Interviewer: What makes this site hard, chemically?

Designer: It is a mixed surface. Greasy side chains on the target's helices sit among acidic ones, with a few basic and polar residues in the loops nearby. A binder has to bury oil against oil and still satisfy the charges around it. The target is a carrier domain-containing protein from Nocardia arthritidis; carrier domains typically hold their cargo on an arm attached to a conserved serine.

Interviewer: Here are the two chains we start from, the second being a nanobody.
Target: MVLMNTENVSAESIADNLEARVRRIGQIDANEIEFNRSVHLFEMGYLDSMGAVRLIEFIEGTYCLKLSEEQLNDSTFRSINGMARIVANILSQRNVA
Starting binder: QVQLQESGGGLVQAGGSLRLSCTASGRTSSSFLSGWFRQAPGKEREFVATVLGALGITDYADSVKGRFTISRDNAKNTVYLQMNSLKPEDTAVYYCAALPIGRFLSLGEEEYWGQGTQVTVSS

The predicted pose of the binder on its target:
């Protein structure tokens, strides 16, 4: 299969990618029981401001998109699940044409 | 280009307070990591505080945590550093910086820096 169909990129598959990257950036142990996809990454201290920059760069590079100020200000853009939904929405709108 | 203009430095007694301002002109966005760095005589420039604009995420060096507060007024394109409980070891030239983030940040892309403002804390 030589075609990539971005219509099949789900919020769950995006969340998989984001979790792996967040764990790497924040050096989060597999045994960390407080960490999950719904926690506020910054209030919980899993990522600092440079970690956020690295994660935004990863998102924009991986999915070939630019996050807007409105999307970055969105209150749900603070957890893996919230970020995944925002990214999935961007990708779905890109394919509607 | 982004141009950064700092103000608010000066001489203050230990235990006192100062508020530094950094106003950006030109194209600005929440895609910048904004911050303050300082350089004391004979030392390398060191991190003080950052704020990631849109997310409002702040970080501080351990040496200033609890005493300094960074904030951003998006309407004025201005980043502030409120410095309380100042100590003689806080004496330095303070530099405002803006670092682009996202796909625009590549090898060779320039950070933007202010000219520096002197903060002197007398004992």
């Amino acid at each position: 299969m030589v075609l990539m169909n971005t219509e099949n990129v789900s919020a769950e598959s995006i969340a998989d990618n984001l979790e792996a990257r967040v764990r790497r950036i924040g050096q989060i142990d597999a045994n960390e029981i407080e960490f999950n996809r719904s926690v506020h990454l910054f209030e919980m201290g899993y990522l600092d401001s440079m970690g956020a920059v690295r994660l935004i760069e990863f998102i924009e590079g991986t999915y070939c998109l630019k996050l807007s100020e409105e999307q970055l200000n969105d209150s749900t853009f603070r957890s893996i699940n919230g970020m995944a939904r925002i990214v999935a929405n961007i990708l779905s709108q890109r394919n509607v044409a | 280009q982004v141009q950064l203009q700092e103000s608010g430095g000066g001489l203050v007694q230990a235990g006192g307070s100062l508020r530094l301002s950094c106003t950006a002109s030109g194209r600005t966005s929440s895609s910048f990591l904004s911050g303050w760095f300082r350089q004391a005589p004979g030392k390398e420039r060191e991190f003080v505080a950052t704020v990631l604009g849109a997310l409002g995420i702040t970080d501080y060096a351990d040496s200033v945590k609890g005493r300094f507060t960074i904030s951003r007024d998006n309407a004025k394109n201005t980043v502030y550093l409120q410095m309380n409980s100042l100590k003689p070891e806080d004496t330095a030239v303070y530099y405002c910086a803006a670092l682009p983030i996202g796909r625009f940040l590549s090898l060779g892309e320039e950070e933007y820096w202010g000219q520096g403002t002197q903060v002197t804390v007398s004992s």

Designer: One caution: every structure and every verdict here comes from a computer model, not from a laboratory measurement, so real binding remains unknown. For the starting binder, the model can't settle on a trustworthy way of docking.

Interviewer: Take the first mutant, Leu55 to Asp with Gly102 to Arg. After these mutations, is binding to the target going down?

Designer: No, it is predicted to stay level, so the starting binder remains the current lead. Leu55 is in CDR2 and Gly102 in CDR3. One mutation adds a negative charge, the other a positive one, but neither version docks reliably in the model, so there are no contacts to explain the result.

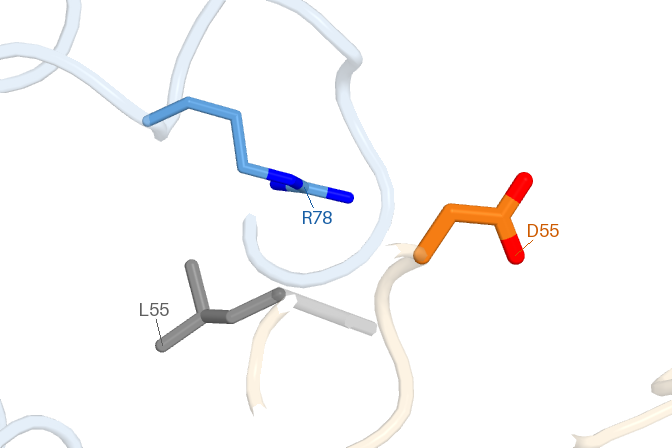
Leu55 to Asp on the binder, with the old side chain in gray, the new one in orange and the target's Arg78 in blue. The close-ups each come from a single predicted structure, whose polar contacts are dashed; the text counts only contacts that most of the models share.

Interviewer: What are Arg103 to Thr and Phe104 to Gly likely to do to binding?

Designer: Likely nothing, by the prediction, and the current lead stays. Both positions are in CDR3. The mutant gives up a positive charge and an aromatic ring, yet the docking is as uncertain after as before. The model offers no contact-level reason.

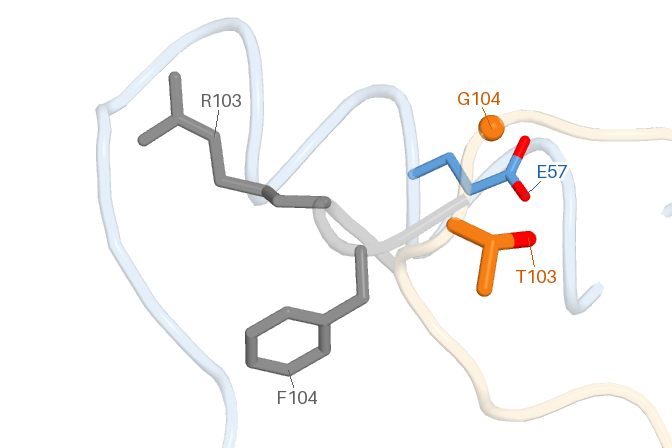
Arg103 to Thr and Phe104 to Gly on the binder, near the target's Glu57.

Interviewer: Would Phe104 to Glu, on its own, strengthen how the binder grips the target?

Designer: Yes, the predicted grip is stronger, and this mutant becomes the current lead. Where Phe104 had no readable contacts, the binder's Glu104 forms a salt bridge with the target's Lys66. It also sits near the target's Glu60, which has the same charge. My inference is that the attraction to Lys66 outweighs that repulsion.

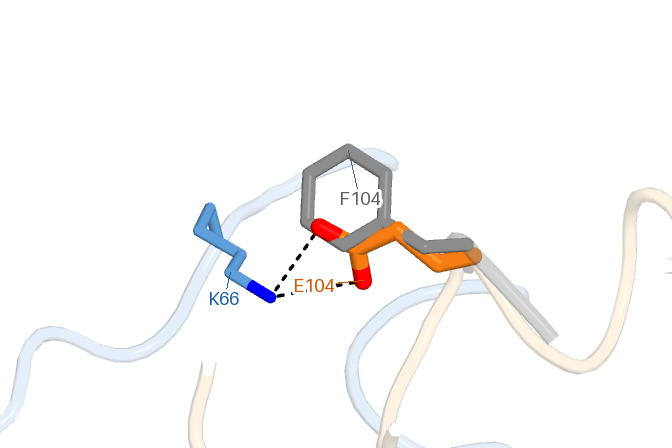
Phe104 to Glu on the binder, facing the target's Lys66.

Interviewer: What verdict would you give the next mutant, which combines Ser29 to Asp, Leu99 to Arg and Ile101 to Val?

Designer: Favourable: binding is predicted to go up, and all three mutations join Glu104 in the current lead. In CDR3, Leu99 only grazes the target's Met50, while Arg99 makes a salt bridge with the target's Glu57. Val101 keeps the greasy contact with Val53, adds Ile56, and its backbone hydrogen-bonds to Lys66. In CDR1, Asp29 now rests against Glu69 despite the matching charge.

There are costs: Glu104 loses its salt bridge with Lys66, and the binder's Leu52 loses its contact with Val53. The new Arg99 pairing probably helps, but the three mutations aren't tested apart.

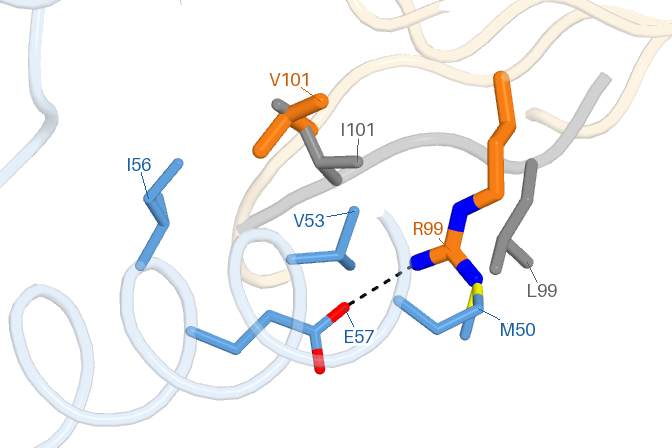
Leu99 to Arg and Ile101 to Val on the binder, beside the target's Met50, Val53, Ile56 and Glu57.

Interviewer: For the variant with Thr50 to Pro, Asp59 to Asn and Arg99 to Asn, which way does binding move?

Designer: Sharply downward in the prediction, so the current lead stands. In the lead, Thr50 and Asp59, both in CDR2, hydrogen-bond to the target's Ser49, and Arg99 holds Glu57. With all three changed, the model no longer finds a dependable docking. Proline has no hydroxyl and asparagine no charge, so lost polar contacts are a plausible cause, though the blame can't be divided.

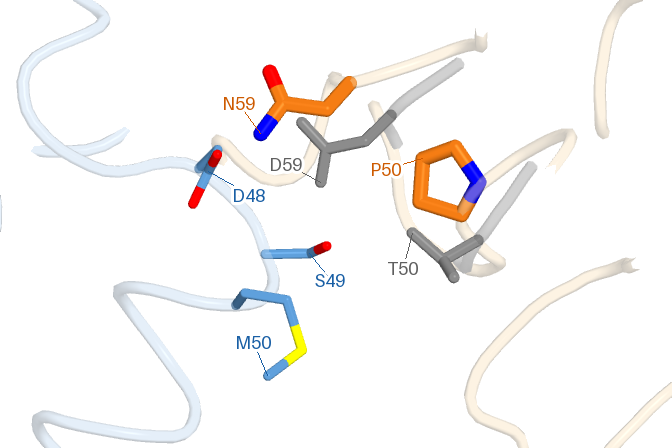
Thr50 to Pro and Asp59 to Asn on the binder, by the target's Asp48, Ser49 and Met50.

Interviewer: Should Leu107 to Gly be avoided?

Designer: Not necessarily; it is predicted to be neutral, and the current lead is unchanged. Position 107 is in CDR3, but neither the leucine nor the glycine has a lasting contact with the target. That probably explains why removing a whole side chain costs so little.

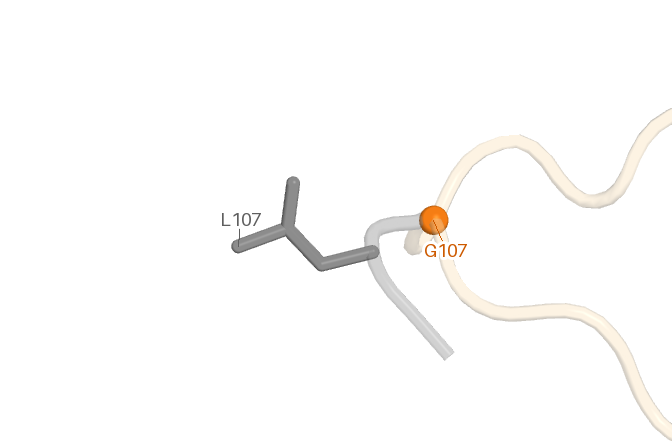
Leu107 to Gly on the binder, with no target residue close enough to be drawn.

Interviewer: Next come Gly53 to Ala and Gly102 to Ser together. Does binding go down after those?

Designer: No, it is predicted to go up, and by a large margin. Both mutations enter the current lead. In CDR3, Gly102 only brushes Glu57, Glu60 and Lys66, whereas Ser102 hydrogen-bonds to the target's Glu60. In CDR2, Ala53 touches the target no more than Gly53 does, but its neighbour Leu55 now rests against Leu72. Val101 loses its backbone bond to Lys66.

The serine's hydroxyl, which glycine lacks, may be part of the gain. Still, these contacts look modest for so large a jump, and the two mutations aren't separated.

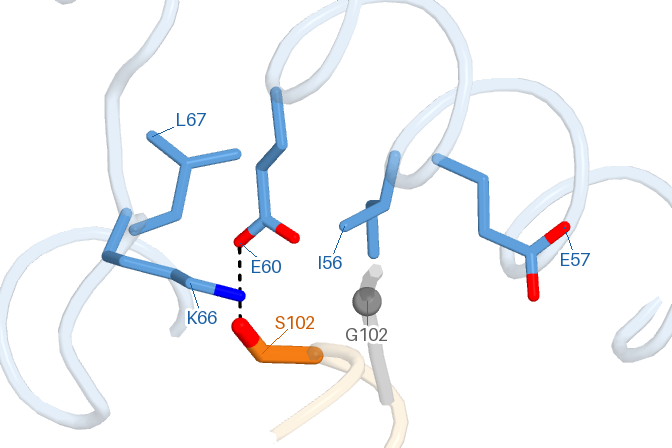
Gly102 to Ser on the binder, among the target's Ile56, Glu57, Glu60, Lys66 and Leu67.

Interviewer: What is Asp59 to Ser, alone, likely to do to binding?

Designer: Likely diminish it, according to the model, so Asp59 stays in the current lead. This one is puzzling. Ser59 still hydrogen-bonds to Ser49, adds bonds to Asp48 and Met50, and removes the like charge beside Asp48. Elsewhere, though, the binder's Leu55 loses its contacts with Leu72 and Phe77. That lost greasy contact may be the price, but the local contacts alone don't explain the drop.

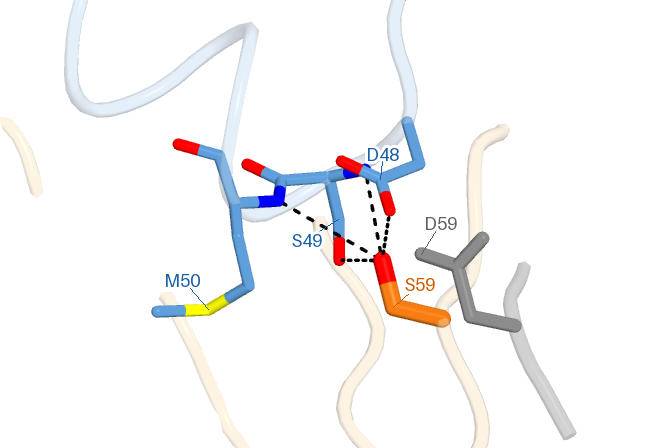
Asp59 to Ser on the binder, by the target's Asp48, Ser49 and Met50.

Interviewer: Would Thr50 to Asn plus Ala54 to Leu strengthen the grip?

Designer: No, the predicted grip weakens, and the current lead holds. Asn50 loses Thr50's hydrogen bond to Ser49 and is left with only a slight touch. Leu54 gains ground: where Ala54 meets Leu72, the leucine also reaches Glu69 and Asn73, and the backbone bond to Arg78 survives. Meanwhile, over in CDR1, Asp29 loses its contact with Glu69, and Ser30 loses its hydrogen bonds to Glu69 and Asn73. Perhaps the bulkier leucine crowds CDR1 away, but the pair isn't tested separately.

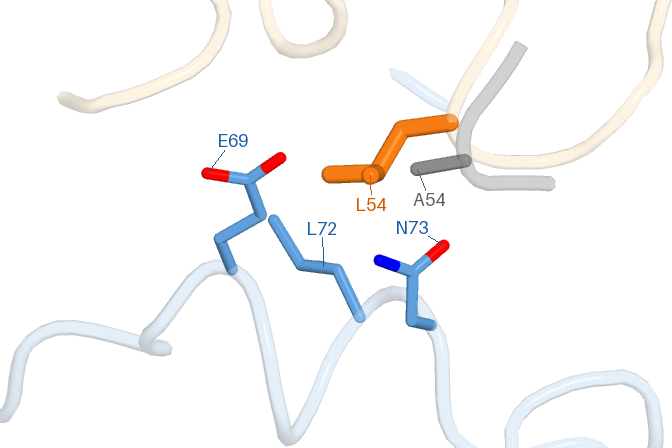
Ala54 to Leu on the binder, against the target's Glu69, Leu72 and Asn73.

Interviewer: And your verdict on Asp29 to Ser, Leu55 to Lys and Ser102 to Leu?

Designer: Unfavourable: predicted binding falls a long way, and the current lead stays. In the lead, Asp29 rests on Glu69, Leu55 sits among the target's Phe42, Leu72 and Phe77, and Ser102 hydrogen-bonds to Glu60. The mutant has no dependable docking, so none of these contacts can be traced. A charged lysine suits that greasy spot poorly, which may contribute, but three changes at once leave the cause open.

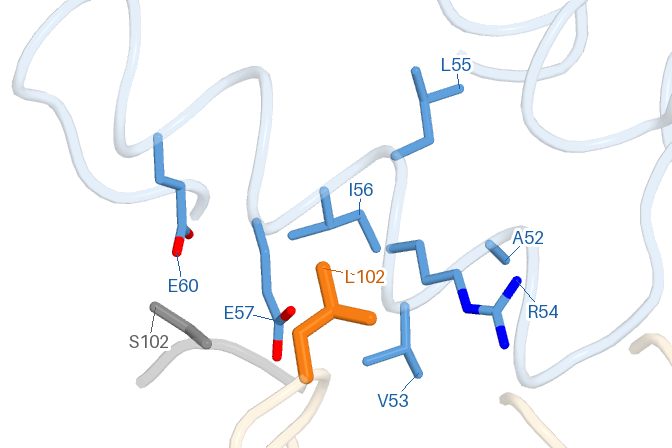
Ser102 to Leu on the binder, with target residues including Val53, Ile56, Glu57 and Glu60.

Interviewer: For Asp59 to Tyr with Ser102 to Asn, what is the direction of change?

Designer: Steeply downward in the prediction, with no change to the current lead. Asp59's hydrogen bonds to Ser49 and Ser102's bond to Glu60 can no longer be seen, because the model loses confidence in the docking. Tyrosine is much larger than aspartate and carries no charge, so it may not fit beside Ser49. Asn102 could share the blame.

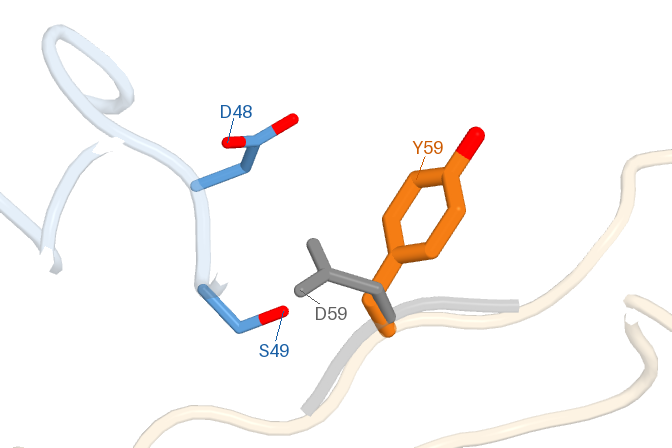
Asp59 to Tyr on the binder, near the target's Asp48 and Ser49.

Interviewer: Should Leu55 to Val and Ser102 to Val be avoided as a pair?

Designer: Yes, predicted binding drops heavily, and the current lead keeps both original residues. Val55 still touches Phe42 and Phe77 but no longer Leu72. Val102 lies against Glu60 and Leu67 without the hydrogen bond that Ser102 makes to Glu60. A shorter side chain at 55 and a greasy one at 102 both look like poorer matches, though the model can't say which matters more.

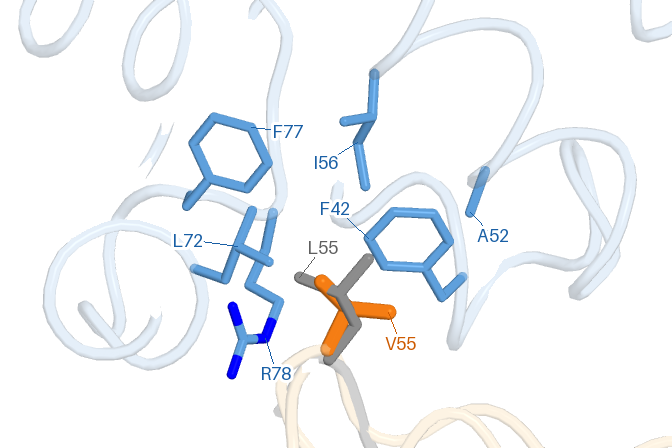
Leu55 to Val on the binder, near target residues including Phe42, Leu72 and Phe77.

Interviewer: Now Thr50 to Ser and Asp59 to Pro. Is binding going down?

Designer: Yes, far down by the prediction, and the current lead is kept. Both residues hydrogen-bond to the target's Ser49 in the lead; in the mutant, no docking is reliable enough to read. Serine keeps a hydroxyl, while proline loses aspartate's charged group and stiffens the chain. That makes proline the likelier culprit, but this is only an inference.

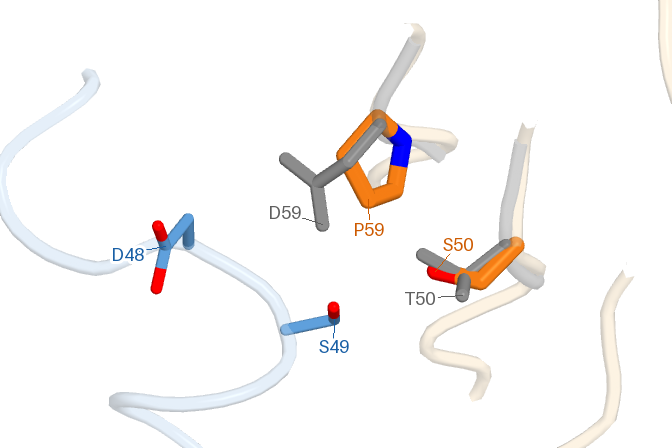
Thr50 to Ser and Asp59 to Pro on the binder, by the target's Asp48 and Ser49.

Interviewer: What are Leu55 to Phe, Ile57 to Met and Arg103 to Lys likely to do?

Designer: Likely diminish binding, and strongly, so the current lead stands. Phe55 actually touches more than Leu55 does, adding Ile56 and Arg78. Met57 keeps Ile57's contacts with Phe42, Asp48 and Ser49. Lys103, however, swaps Arg103's salt bridge with Glu57 for contact with Glu60, including a backbone hydrogen bond. In CDR1, Ser30 loses its bonds to Glu69 and Asn73. The larger ring may shift the binder at CDR1's expense, but the three mutations remain entangled.

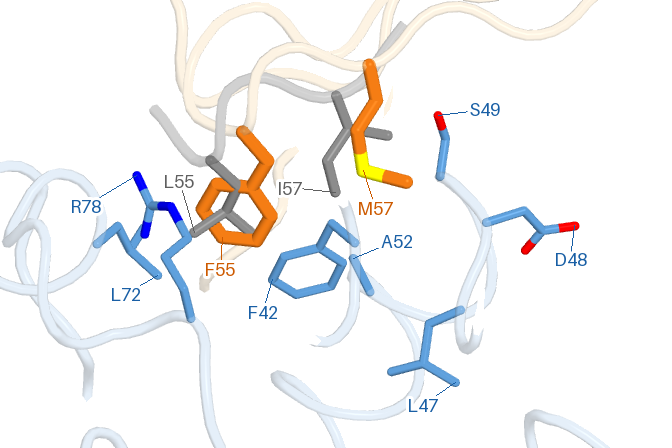
Leu55 to Phe and Ile57 to Met on the binder, with target residues including Phe42, Asp48, Ser49 and Leu72.

Interviewer: Would Ser31 to Thr, Leu107 to Gly and Glu111 to Pro together strengthen the grip?

Designer: No, binding is predicted to stay roughly where it is, and the current lead doesn't change. Thr31, in CDR1, keeps Ser31's contact with Glu69 and adds Leu72. Positions 107 and 111, in CDR3, have no lasting contact with the target before or after. Threonine is close to serine in character, so a flat result seems reasonable.

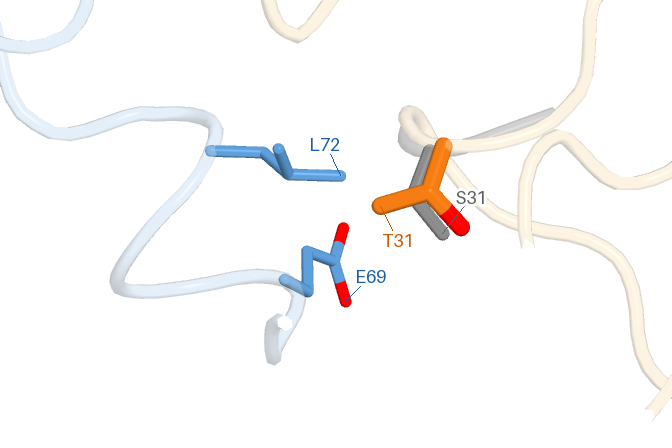
Ser31 to Thr on the binder, beside the target's Glu69 and Leu72.

Interviewer: What verdict for Thr50 to Ile with Arg99 to Met?

Designer: Unfavourable: a large predicted loss, and the current lead remains. Thr50's hydrogen bond to Ser49 and Arg99's salt bridge with Glu57 both vanish along with a confident docking. Isoleucine and methionine can be buried well, but their side chains can't replace a hydrogen bond or a positive charge. That probably matters here, though the two losses can't be weighed apart.

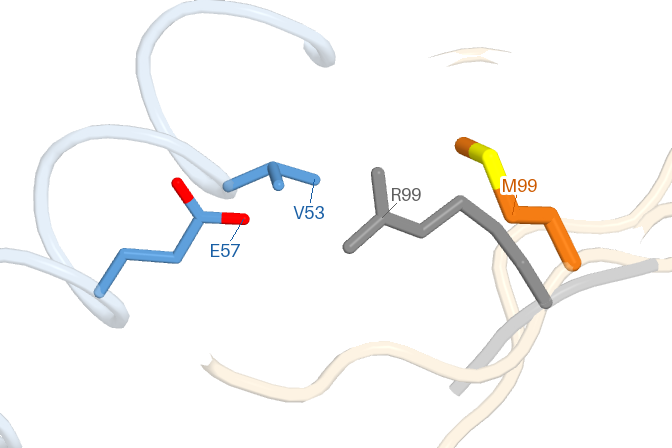
Arg99 to Met on the binder, near the target's Val53 and Glu57.

Interviewer: And for Asp29 to Asn, Ser30 to Lys and Thr50 to Ser, which direction?

Designer: Downward: predicted binding deteriorates, and the current lead is retained. Asn29 still touches Glu69 and removes the like charge. Lys30 keeps the backbone bond to Glu69 and the bond to Asn73, but loses Ser30's side-chain bond to Glu69. Ser50 preserves the bond to Ser49. Ser31 also drops its contact with Glu69. Those small CDR1 losses may add up, but the contacts don't fully account for the decline.

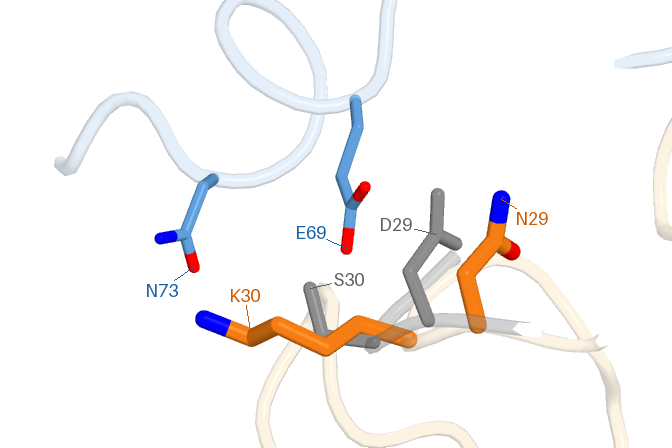
Asp29 to Asn and Ser30 to Lys on the binder, near the target's Glu69 and Asn73.

Interviewer: So which design is the overall best?

Designer: The one that combines Phe104 to Glu, then Ser29 to Asp, Leu99 to Arg and Ile101 to Val, then Gly53 to Ala and Gly102 to Ser. It is predicted to be far better than the start, and the model is now confident of its docking.
Final binder: QVQLQESGGGLVQAGGSLRLSCTASGRTDSSFLSGWFRQAPGKEREFVATVLAALGITDYADSVKGRFTISRDNAKNTVYLQMNSLKPEDTAVYYCAARPVSRELSLGEEEYWGQGTQVTVSS

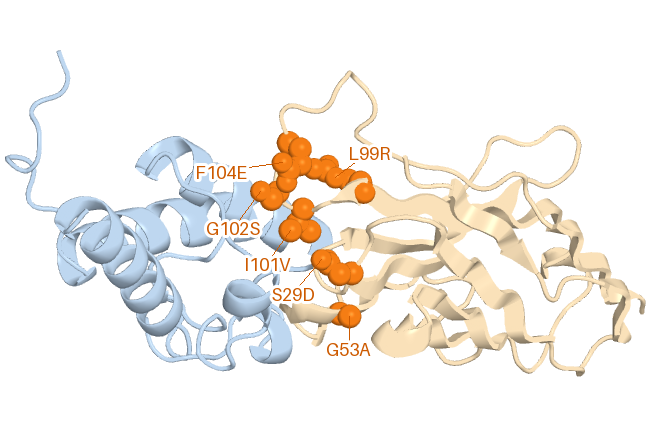
The whole final complex, with the target in pale blue, the binder in pale orange and the changed side chains as orange spheres.

Interviewer: What does this target want from a binder, then?

Designer: The predictions favor a greasy centre with polar and charged anchors around it. In CDR2, position 55 favors leucine against Phe42, Leu72 and Phe77; valine, phenylalanine and lysine all appear in mutants that lose badly, though always with other mutations. Next to it, Ile57 covers Phe42, and in CDR3 Val101 covers Val53 and Ile56.

For Ser49, the model favors a small hydroxyl side chain at 50 and aspartate at 59. The aspartate has the clearest support, because serine there loses on its own. Near the acidic helix residues, arginine at 99 and 103 pairs with Glu57, and serine at 102 bonds to Glu60. The evidence for these three comes only from combined mutations.

In CDR1, Asp29, Ser30 and Ser31 meet Glu69, and threonine at 31 appears tolerated. Glu104 helps when introduced alone, yet its bond to Lys66 is absent from the final design, so its lasting role is unclear. Position 107 tolerates glycine.

Interviewer: And what should a designer avoid?

Designer: The predictions advise against trading away the polar groups facing Ser49, Glu57 and Glu60, or putting a charge into the greasy spot at 55. They also warn against counting contacts: the mutants with Leu54 and Phe55 touch more of the target at those positions and still lose ground overall. Testing the combined mutations one at a time would show which of these lessons hold.